A binder for this site on a DUF3081 domain-containing protein from an unclassified Shewanella faces a mixed chemical problem. It must cover nonpolar side chains, pair with the backbone of an exposed strand, and accommodate both acidic and basic neighbours. All structures and outcomes here come from computational prediction of the interface, not from measurement.

Target sequence: MHNELDIRWALSVAGKIRDQGTLISNSDDPTLEYRLGTITLETDIDGYTIKLTDGRAKLTLFFHHKYELEYPDVTAMEGFMARLHELDKQSLE

Starting minibinder, 91 residues: NKLKKKLYEESSSEEEELETQMDILEFNFITYLRRGGKSEKYKKGLENMLEKIVKLSRKLGNEPRIIRRIKKIIGERSDEMYEKLEELINQ

Backbone model:
Amino acid sequence: MHNELDIRWALSVAGKIRDQGTLISNSDDPTLEYRLGTITLETDIDGYTIKLTDGRAKLTLFFHHKYELEYPDVTAMEGFMARLHELDKQSLE
Amino acid sequence: NKLKKKLYEESSSEEEELETQMDILEFNFITYLRRGGKSEKYKKGLENMLEKIVKLSRKLGNEPRIIRRIKKIIGERSDEMYEKLEELINQ
Repeated sequence: MHNELDIRWALSVAGKIRDQGTLISNSDDPTLEYRLGTITLETDIDGYTIKLTDGRAKLTLFFHHKYELEYPDVTAMEGFMARLHELDKQSLE
Repeated sequence: NKLKKKLYEESSSEEEELETQMDILEFNFITYLRRGGKSEKYKKGLENMLEKIVKLSRKLGNEPRIIRRIKKIIGERSDEMYEKLEELINQ
């Protein structure tokens, strides 16, 4: 039985990426992106979403307590989730 | 192959929804401050979030507690966000 994703947990991982990662800027694109390791955080203030991706899978957190997970296959999804858990466990300085 | 999507929409109380909204507000407010606290577009988005949160808190009957939490999140770090919050309180 699959456990549901804890949105608060996902936001805490996103916070680590924002705080410890590198701001990626594009002069013609106001989208806020941060990168830590292989994970990119994208925020969209107008859409009320927070997105995490490793380039293959993408997690979208919605304002109304929902999430969407996109992936090409189960291996990609499991790898992405493993990388999120790895970031969560890392002691970042 | 085609992208697979899983939309996870669980049965949640409006109180759980409000907690998520508060978490996302705080996340975005911190992000706003880390960018210098000067982006008008980002500020407008935060103001829209505040409006939605205050409205839900009134529906649930816990507005005083939620307002105190919002003030704690803002602290003394944005006069403009405080002014918006006060405006919403008086509606």

Each mutant changes one binder residue in the running best, initially the starting design. A mutation is carried forward only where stated.

Problem: Is asparagine 48 to phenylalanine a help, a hindrance, or neither for binding?

Solution: A predicted hindrance. Both side chains touch target Tyr48 from the second helix, so the ring finds no new partner, while binder Thr31 loses its hold on target Arg18.

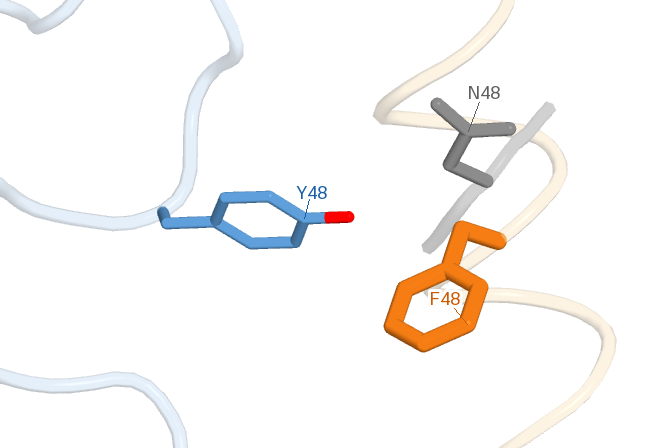
Asparagine 48 to phenylalanine beside target Tyr48, with the old side chain gray, the new one orange and target residues blue. Only one of the repeated predictions is pictured each time, with dashes for its possible hydrogen bonds; some don't hold up in repeat predictions, and the text doesn't count them.

Problem: Does threonine 20 to serine make a better binder than the running best?

Solution: No, they are predicted to be on par. This first-helix position still touches target His65 but loses its hydrogen bond to it, suggesting that the bond contributes little.

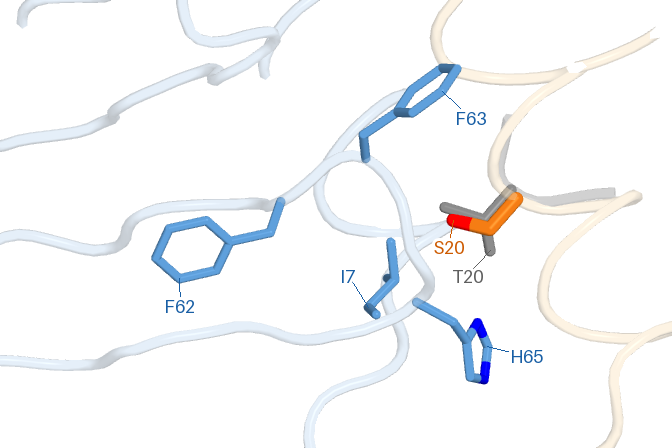
Threonine 20 to serine, with target Ile7, Phe62, Phe63 and His65.

Problem: How does glutamine 21 to tryptophan change binding?

Solution: It sharply erodes predicted binding. Tryptophan keeps the first helix's contact with target Phe63, bonds to that residue's backbone and reaches target His64. However, binder Ile24 parts from target Ile50, so the bulky ring may unseat the helix.

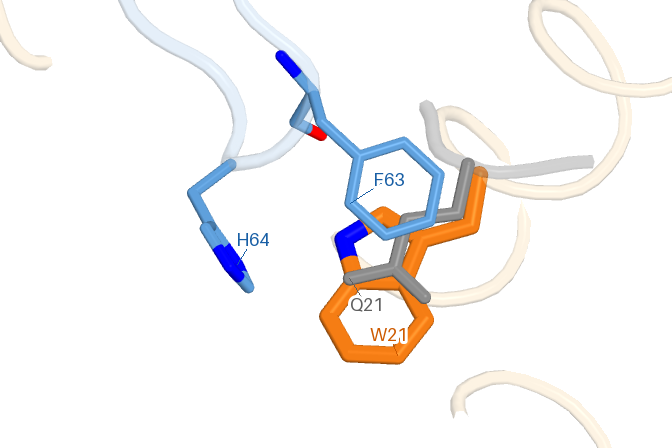
Glutamine 21 to tryptophan, with target Phe63 and His64.

Problem: In which direction does lysine 5 to proline shift affinity?

Solution: Downward, in the prediction. The binder's strand trades a salt bridge with target Glu70 for contact with target Tyr71. Proline's constrained backbone probably also suits a paired strand poorly.

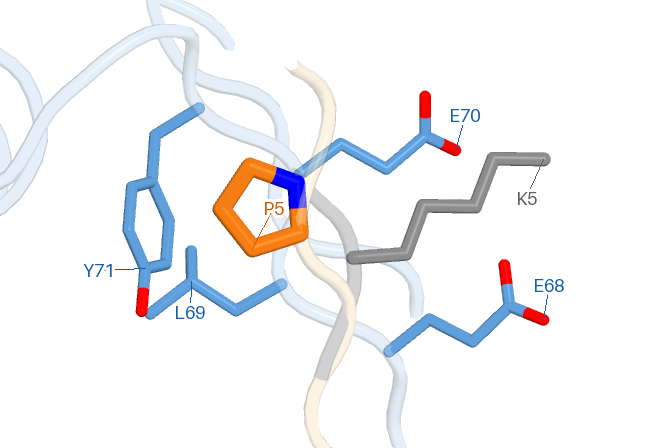
Lysine 5 to proline, with target Glu68 through Tyr71.

Problem: Does the lysine 52 to glycine mutant gain or lose affinity?

Solution: It loses predicted affinity. Lysine lies against target Tyr48 and Phe63, whereas glycine makes no lasting contact. The mutation probably uncovers those rings and may loosen the second helix.

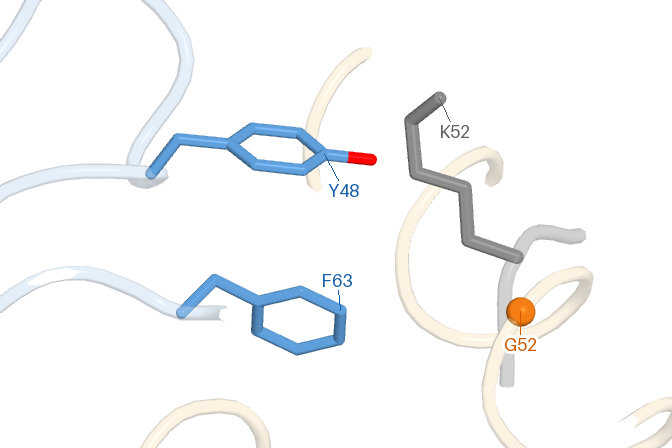
Lysine 52 to glycine, with target Tyr48 and Phe63.

Problem: With aspartate 23 to arginine, does the binder become less sticky?

Solution: Yes, as modelled. Arginine touches target Leu11, but the first helix loses its salt bridges to target Arg8 from both position 23 and binder Glu19. Repulsion between positive charges is a likely cause.

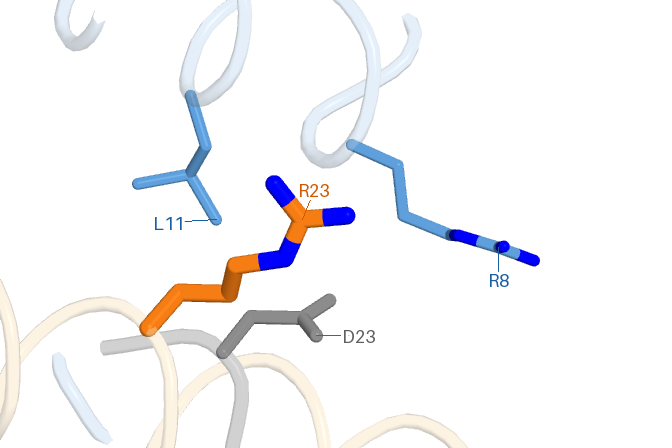
Aspartate 23 to arginine, with target Arg8 and Leu11.

Problem: What is your verdict on isoleucine 53 to asparagine: help, hindrance, or neither?

Solution: A hindrance to computed binding. Isoleucine on the second helix rests against target Phe63, which asparagine only grazes. A polar amide is presumably a poorer partner for that ring.

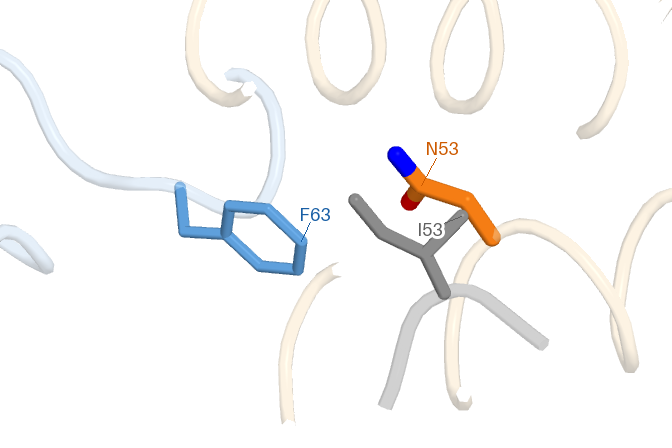
Isoleucine 53 to asparagine, with target Phe63.

Problem: Is the asparagine 28 to proline mutant a better binder than the running best?

Solution: No, it is predicted to be far poorer. Contact moves from target Ile45 to Gly47, and binder Phe27 and Thr31 lose their hydrogen bonds to target Arg18. Proline lacks a backbone amide hydrogen and likely distorts the first helix.

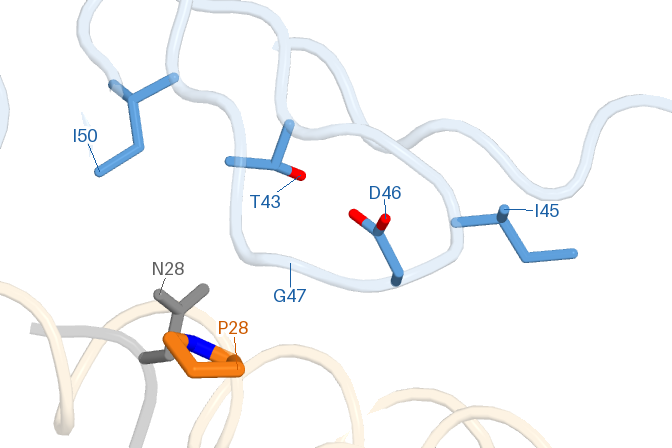
Asparagine 28 to proline, with target Thr43, Ile45, Asp46, Gly47 and Ile50.

Problem: What does methionine 49 to tryptophan do to binding?

Solution: It greatly weakens modelled binding. Methionine reaches from the second helix to target Ile45, Tyr48 and Phe63; tryptophan keeps only the aromatic partners. Its rigid ring may not fit where a flexible chain does.

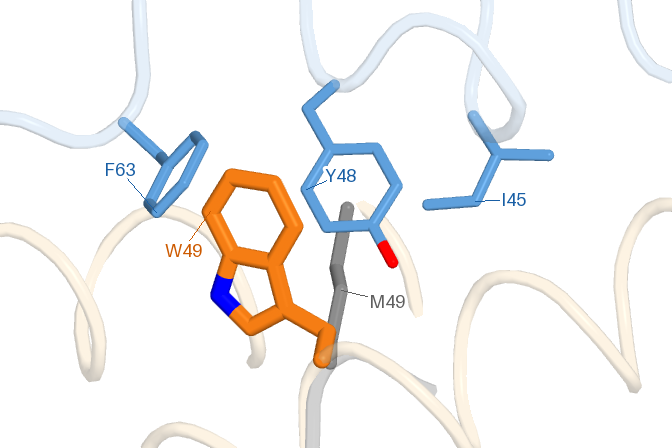
Methionine 49 to tryptophan, with target Ile45, Tyr48 and Phe63.

Problem: Which way does arginine 34 to glutamate move affinity?

Solution: Affinity is expected to drop. On the first helix, arginine forms a salt bridge and hydrogen bond with target Asp19 despite the nearby positive charge of target Arg18. Glutamate pairs with that arginine instead but sits near the negative aspartate, apparently a poorer bargain.

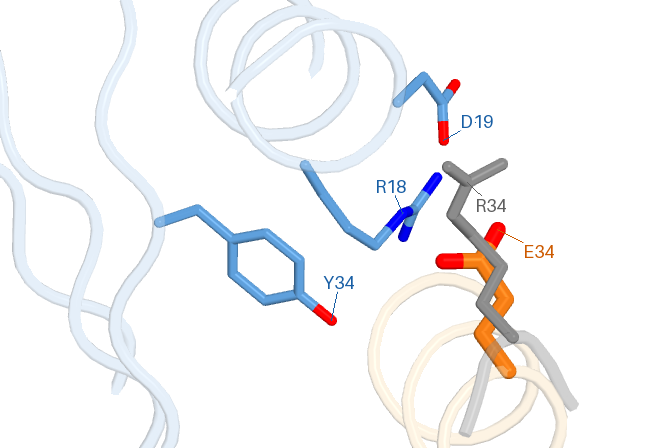
Arginine 34 to glutamate, with target Arg18, Asp19 and Tyr34.

Problem: Is affinity gained or lost with phenylalanine 27 to glutamate?

Solution: A large loss is predicted. The first-helix ring nestles among target Leu11, Ala14, Gly15, Arg18, Leu41, Thr43 and Ile50. Glutamate retains only target Arg18 and Ile50, and its new salt bridge to the arginine seems unable to repay the lost nonpolar burial.

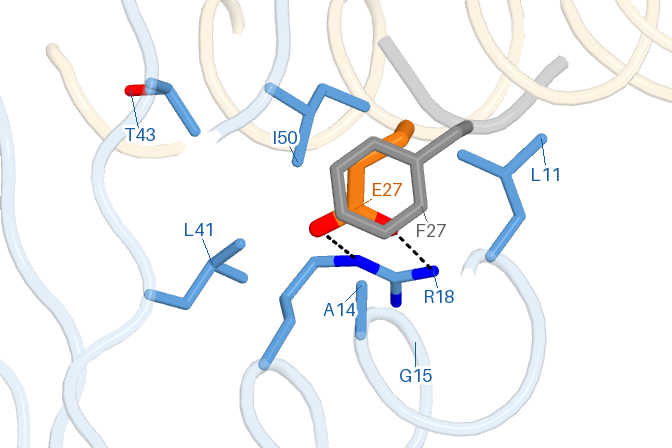
Phenylalanine 27 to glutamate, with target residues including Leu11, Arg18 and Ile50.

Problem: Does isoleucine 30 to aspartate make the binder less sticky?

Solution: No, it is modelled as about equally sticky. Isoleucine leans on target Arg18 and aspartate scarcely reaches it, so this first-helix contact appears dispensable.

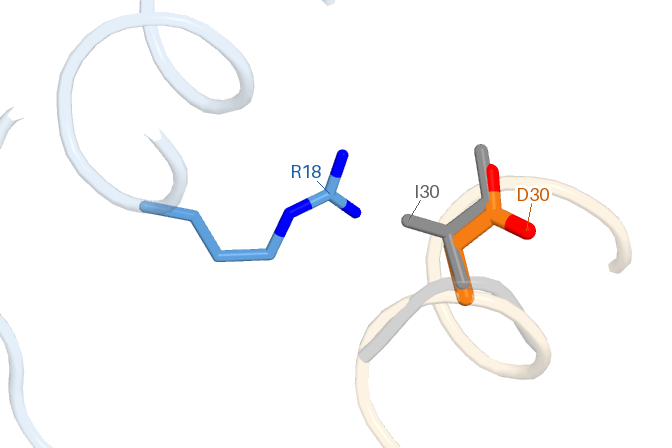
Isoleucine 30 to aspartate, with target Arg18.

Problem: Does lysine 41 to isoleucine help binding, hinder it, or neither?

Solution: It hinders predicted binding. The second helix exchanges a salt bridge with target Asp46 for nonpolar contact with target Ile45, which seems to be worth less.

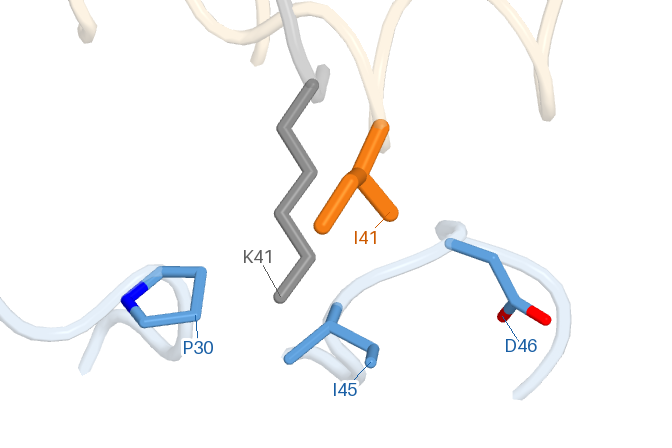
Lysine 41 to isoleucine, with target Pro30, Ile45 and Asp46.

Problem: Does the phenylalanine 27 to leucine mutant bind better than the running best?

Solution: No, its computed binding is much poorer. Leucine keeps target Ala14, Arg18 and Ile50 but misses the rest of the pocket. Together with the glutamate result, this suggests that size and shape matter as well as nonpolar character.

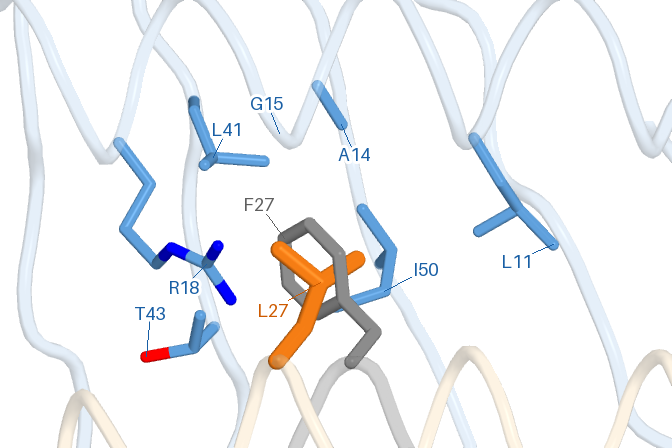
Phenylalanine 27 to leucine, with target residues including Ala14, Arg18, Leu41 and Ile50.

Problem: How does threonine 31 to glutamine affect binding?

Solution: It erodes predicted binding. The longer side chain reaches target Leu32 and moves its hydrogen bond from target Arg18 to Tyr34. Binder Phe27 also loses its backbone bond to target Arg18, so the first helix may sit less well.

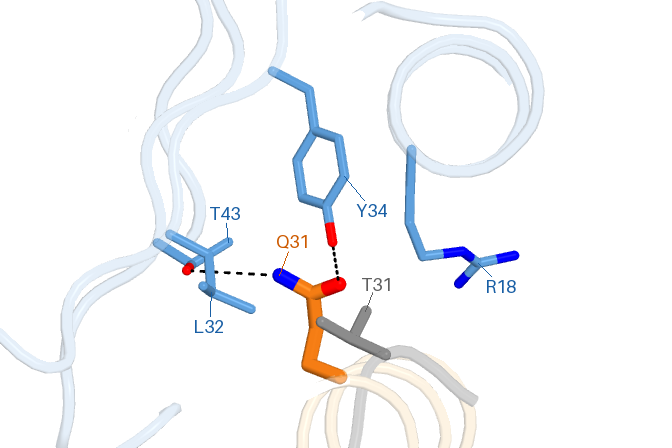
Threonine 31 to glutamine, with target Arg18, Leu32, Tyr34 and Thr43.

Problem: In which direction does glutamate 17 to serine shift affinity?

Solution: Neither; predicted affinity is about unchanged. Both side chains merely brush the target's Phe63 to His65 stretch from the first helix, so little seems to be at stake.

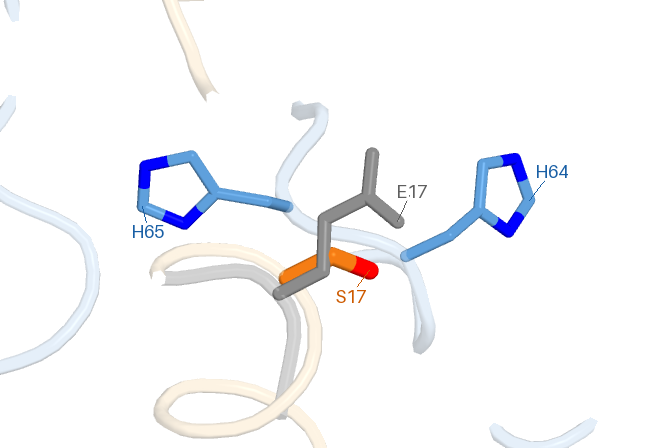
Glutamate 17 to serine, with target His64 and His65.

Problem: Does the glutamine 21 to glutamate mutant gain or lose affinity?

Solution: It gains predicted affinity and becomes the running best. Glutamate keeps contact with target Phe63 and adds a hydrogen bond to target His64. Elsewhere, binder Tyr8 meets target Leu69 and binder Glu10 meets target Ile7, although some contacts with target Arg18 lapse. Unlike tryptophan, glutamate offers the histidine a charged acceptor without added bulk, which may explain the gain.

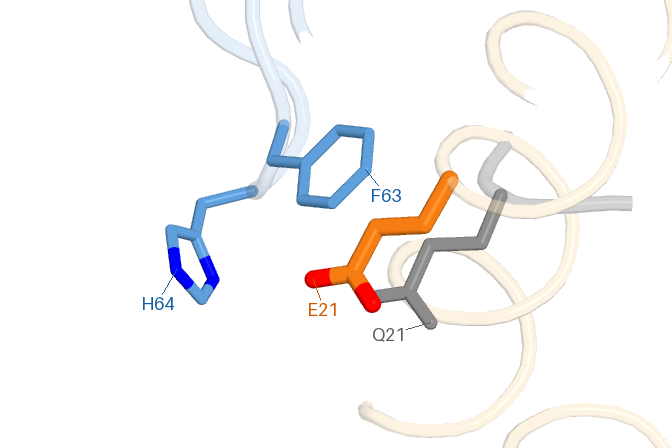
Glutamine 21 to glutamate, with target Phe63 and His64.

Problem: With glutamate 10 to proline, does the binder become less sticky?

Solution: No, it is predicted to be stickier, and the mutation joins Glu21 in the running best. This loop position gives up hydrogen bonds to target Ile7 and His65, and proline lies against target His65 and Tyr67. Its ring may suit those aromatic surfaces while stiffening the loop in a useful shape.

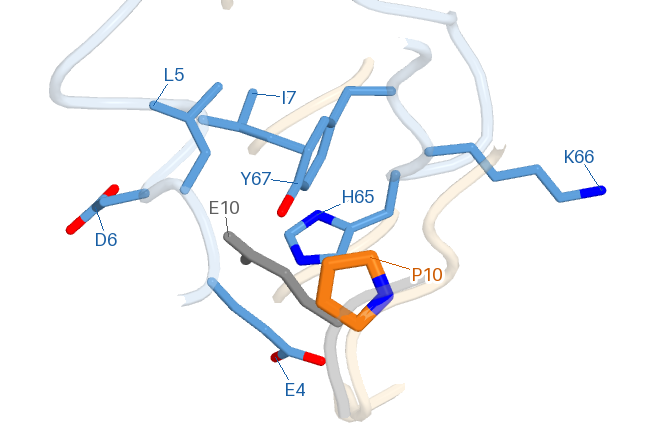
Glutamate 10 to proline, with target residues including Ile7, His65 and Tyr67.

Problem: Is leucine 3 to isoleucine a help, a hindrance, or neither?

Solution: Neither, by prediction, so leucine stays. This loop position keeps target Pro72 and swaps target Glu70 for Tyr71, apparently an even trade.

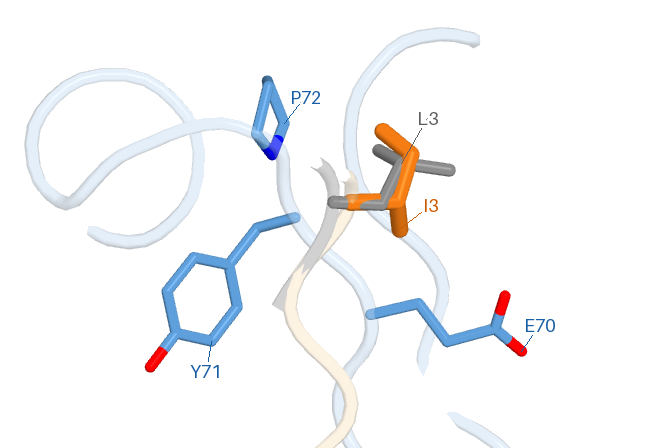
Leucine 3 to isoleucine, with target Glu70, Tyr71 and Pro72.

The overall best design carries glutamine 21 to glutamate and glutamate 10 to proline. It is predicted to bind better than the start, and its interface is modelled with confidence.

Final sequence: NKLKKKLYEPSSSEEEELETEMDILEFNFITYLRRGGKSEKYKKGLENMLEKIVKLSRKLGNEPRIIRRIKKIIGERSDEMYEKLEELINQ

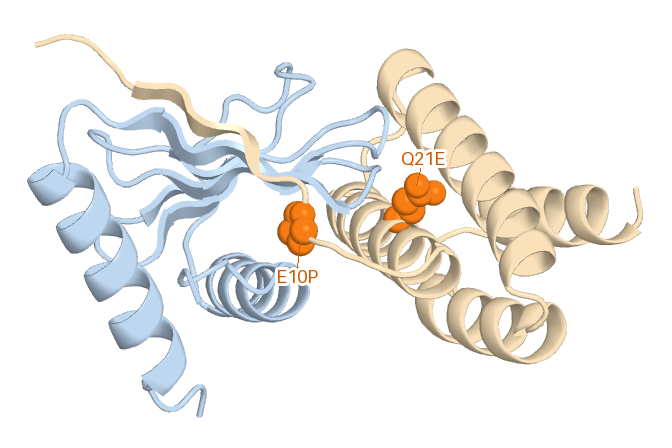
The final complex, with the target pale blue, the binder pale orange and the side chains that differ from the start as orange spheres.

The predictions favor a binder that pairs its strand with target Tyr67 to Tyr71 and places a large aromatic side chain, Phe27, in the pocket around target Ala14, Leu41 and Ile50. They also favor binder Glu21 beside target His64 and a loop proline at binder position 10. Complementary charges are preferred, with binder Asp23 facing target Arg8 and binder Arg34 facing target Asp19, as is the short, polar binder Thr31 beside target Arg18.

In the starting design, the predictions also prefer flexible Met49, nonpolar Ile53, asparagine over phenylalanine at 48, and lysines at 5, 41 and 52, though several of their contacts change or disappear in the final model. Binder positions 3, 17, 20 and 30 tolerate the mutations tried. The changes to avoid in the binder are a smaller or charged residue at 27, tryptophan at 21 or 49, charge reversal at 23 or 34, and proline at strand position 5 or helix position 28.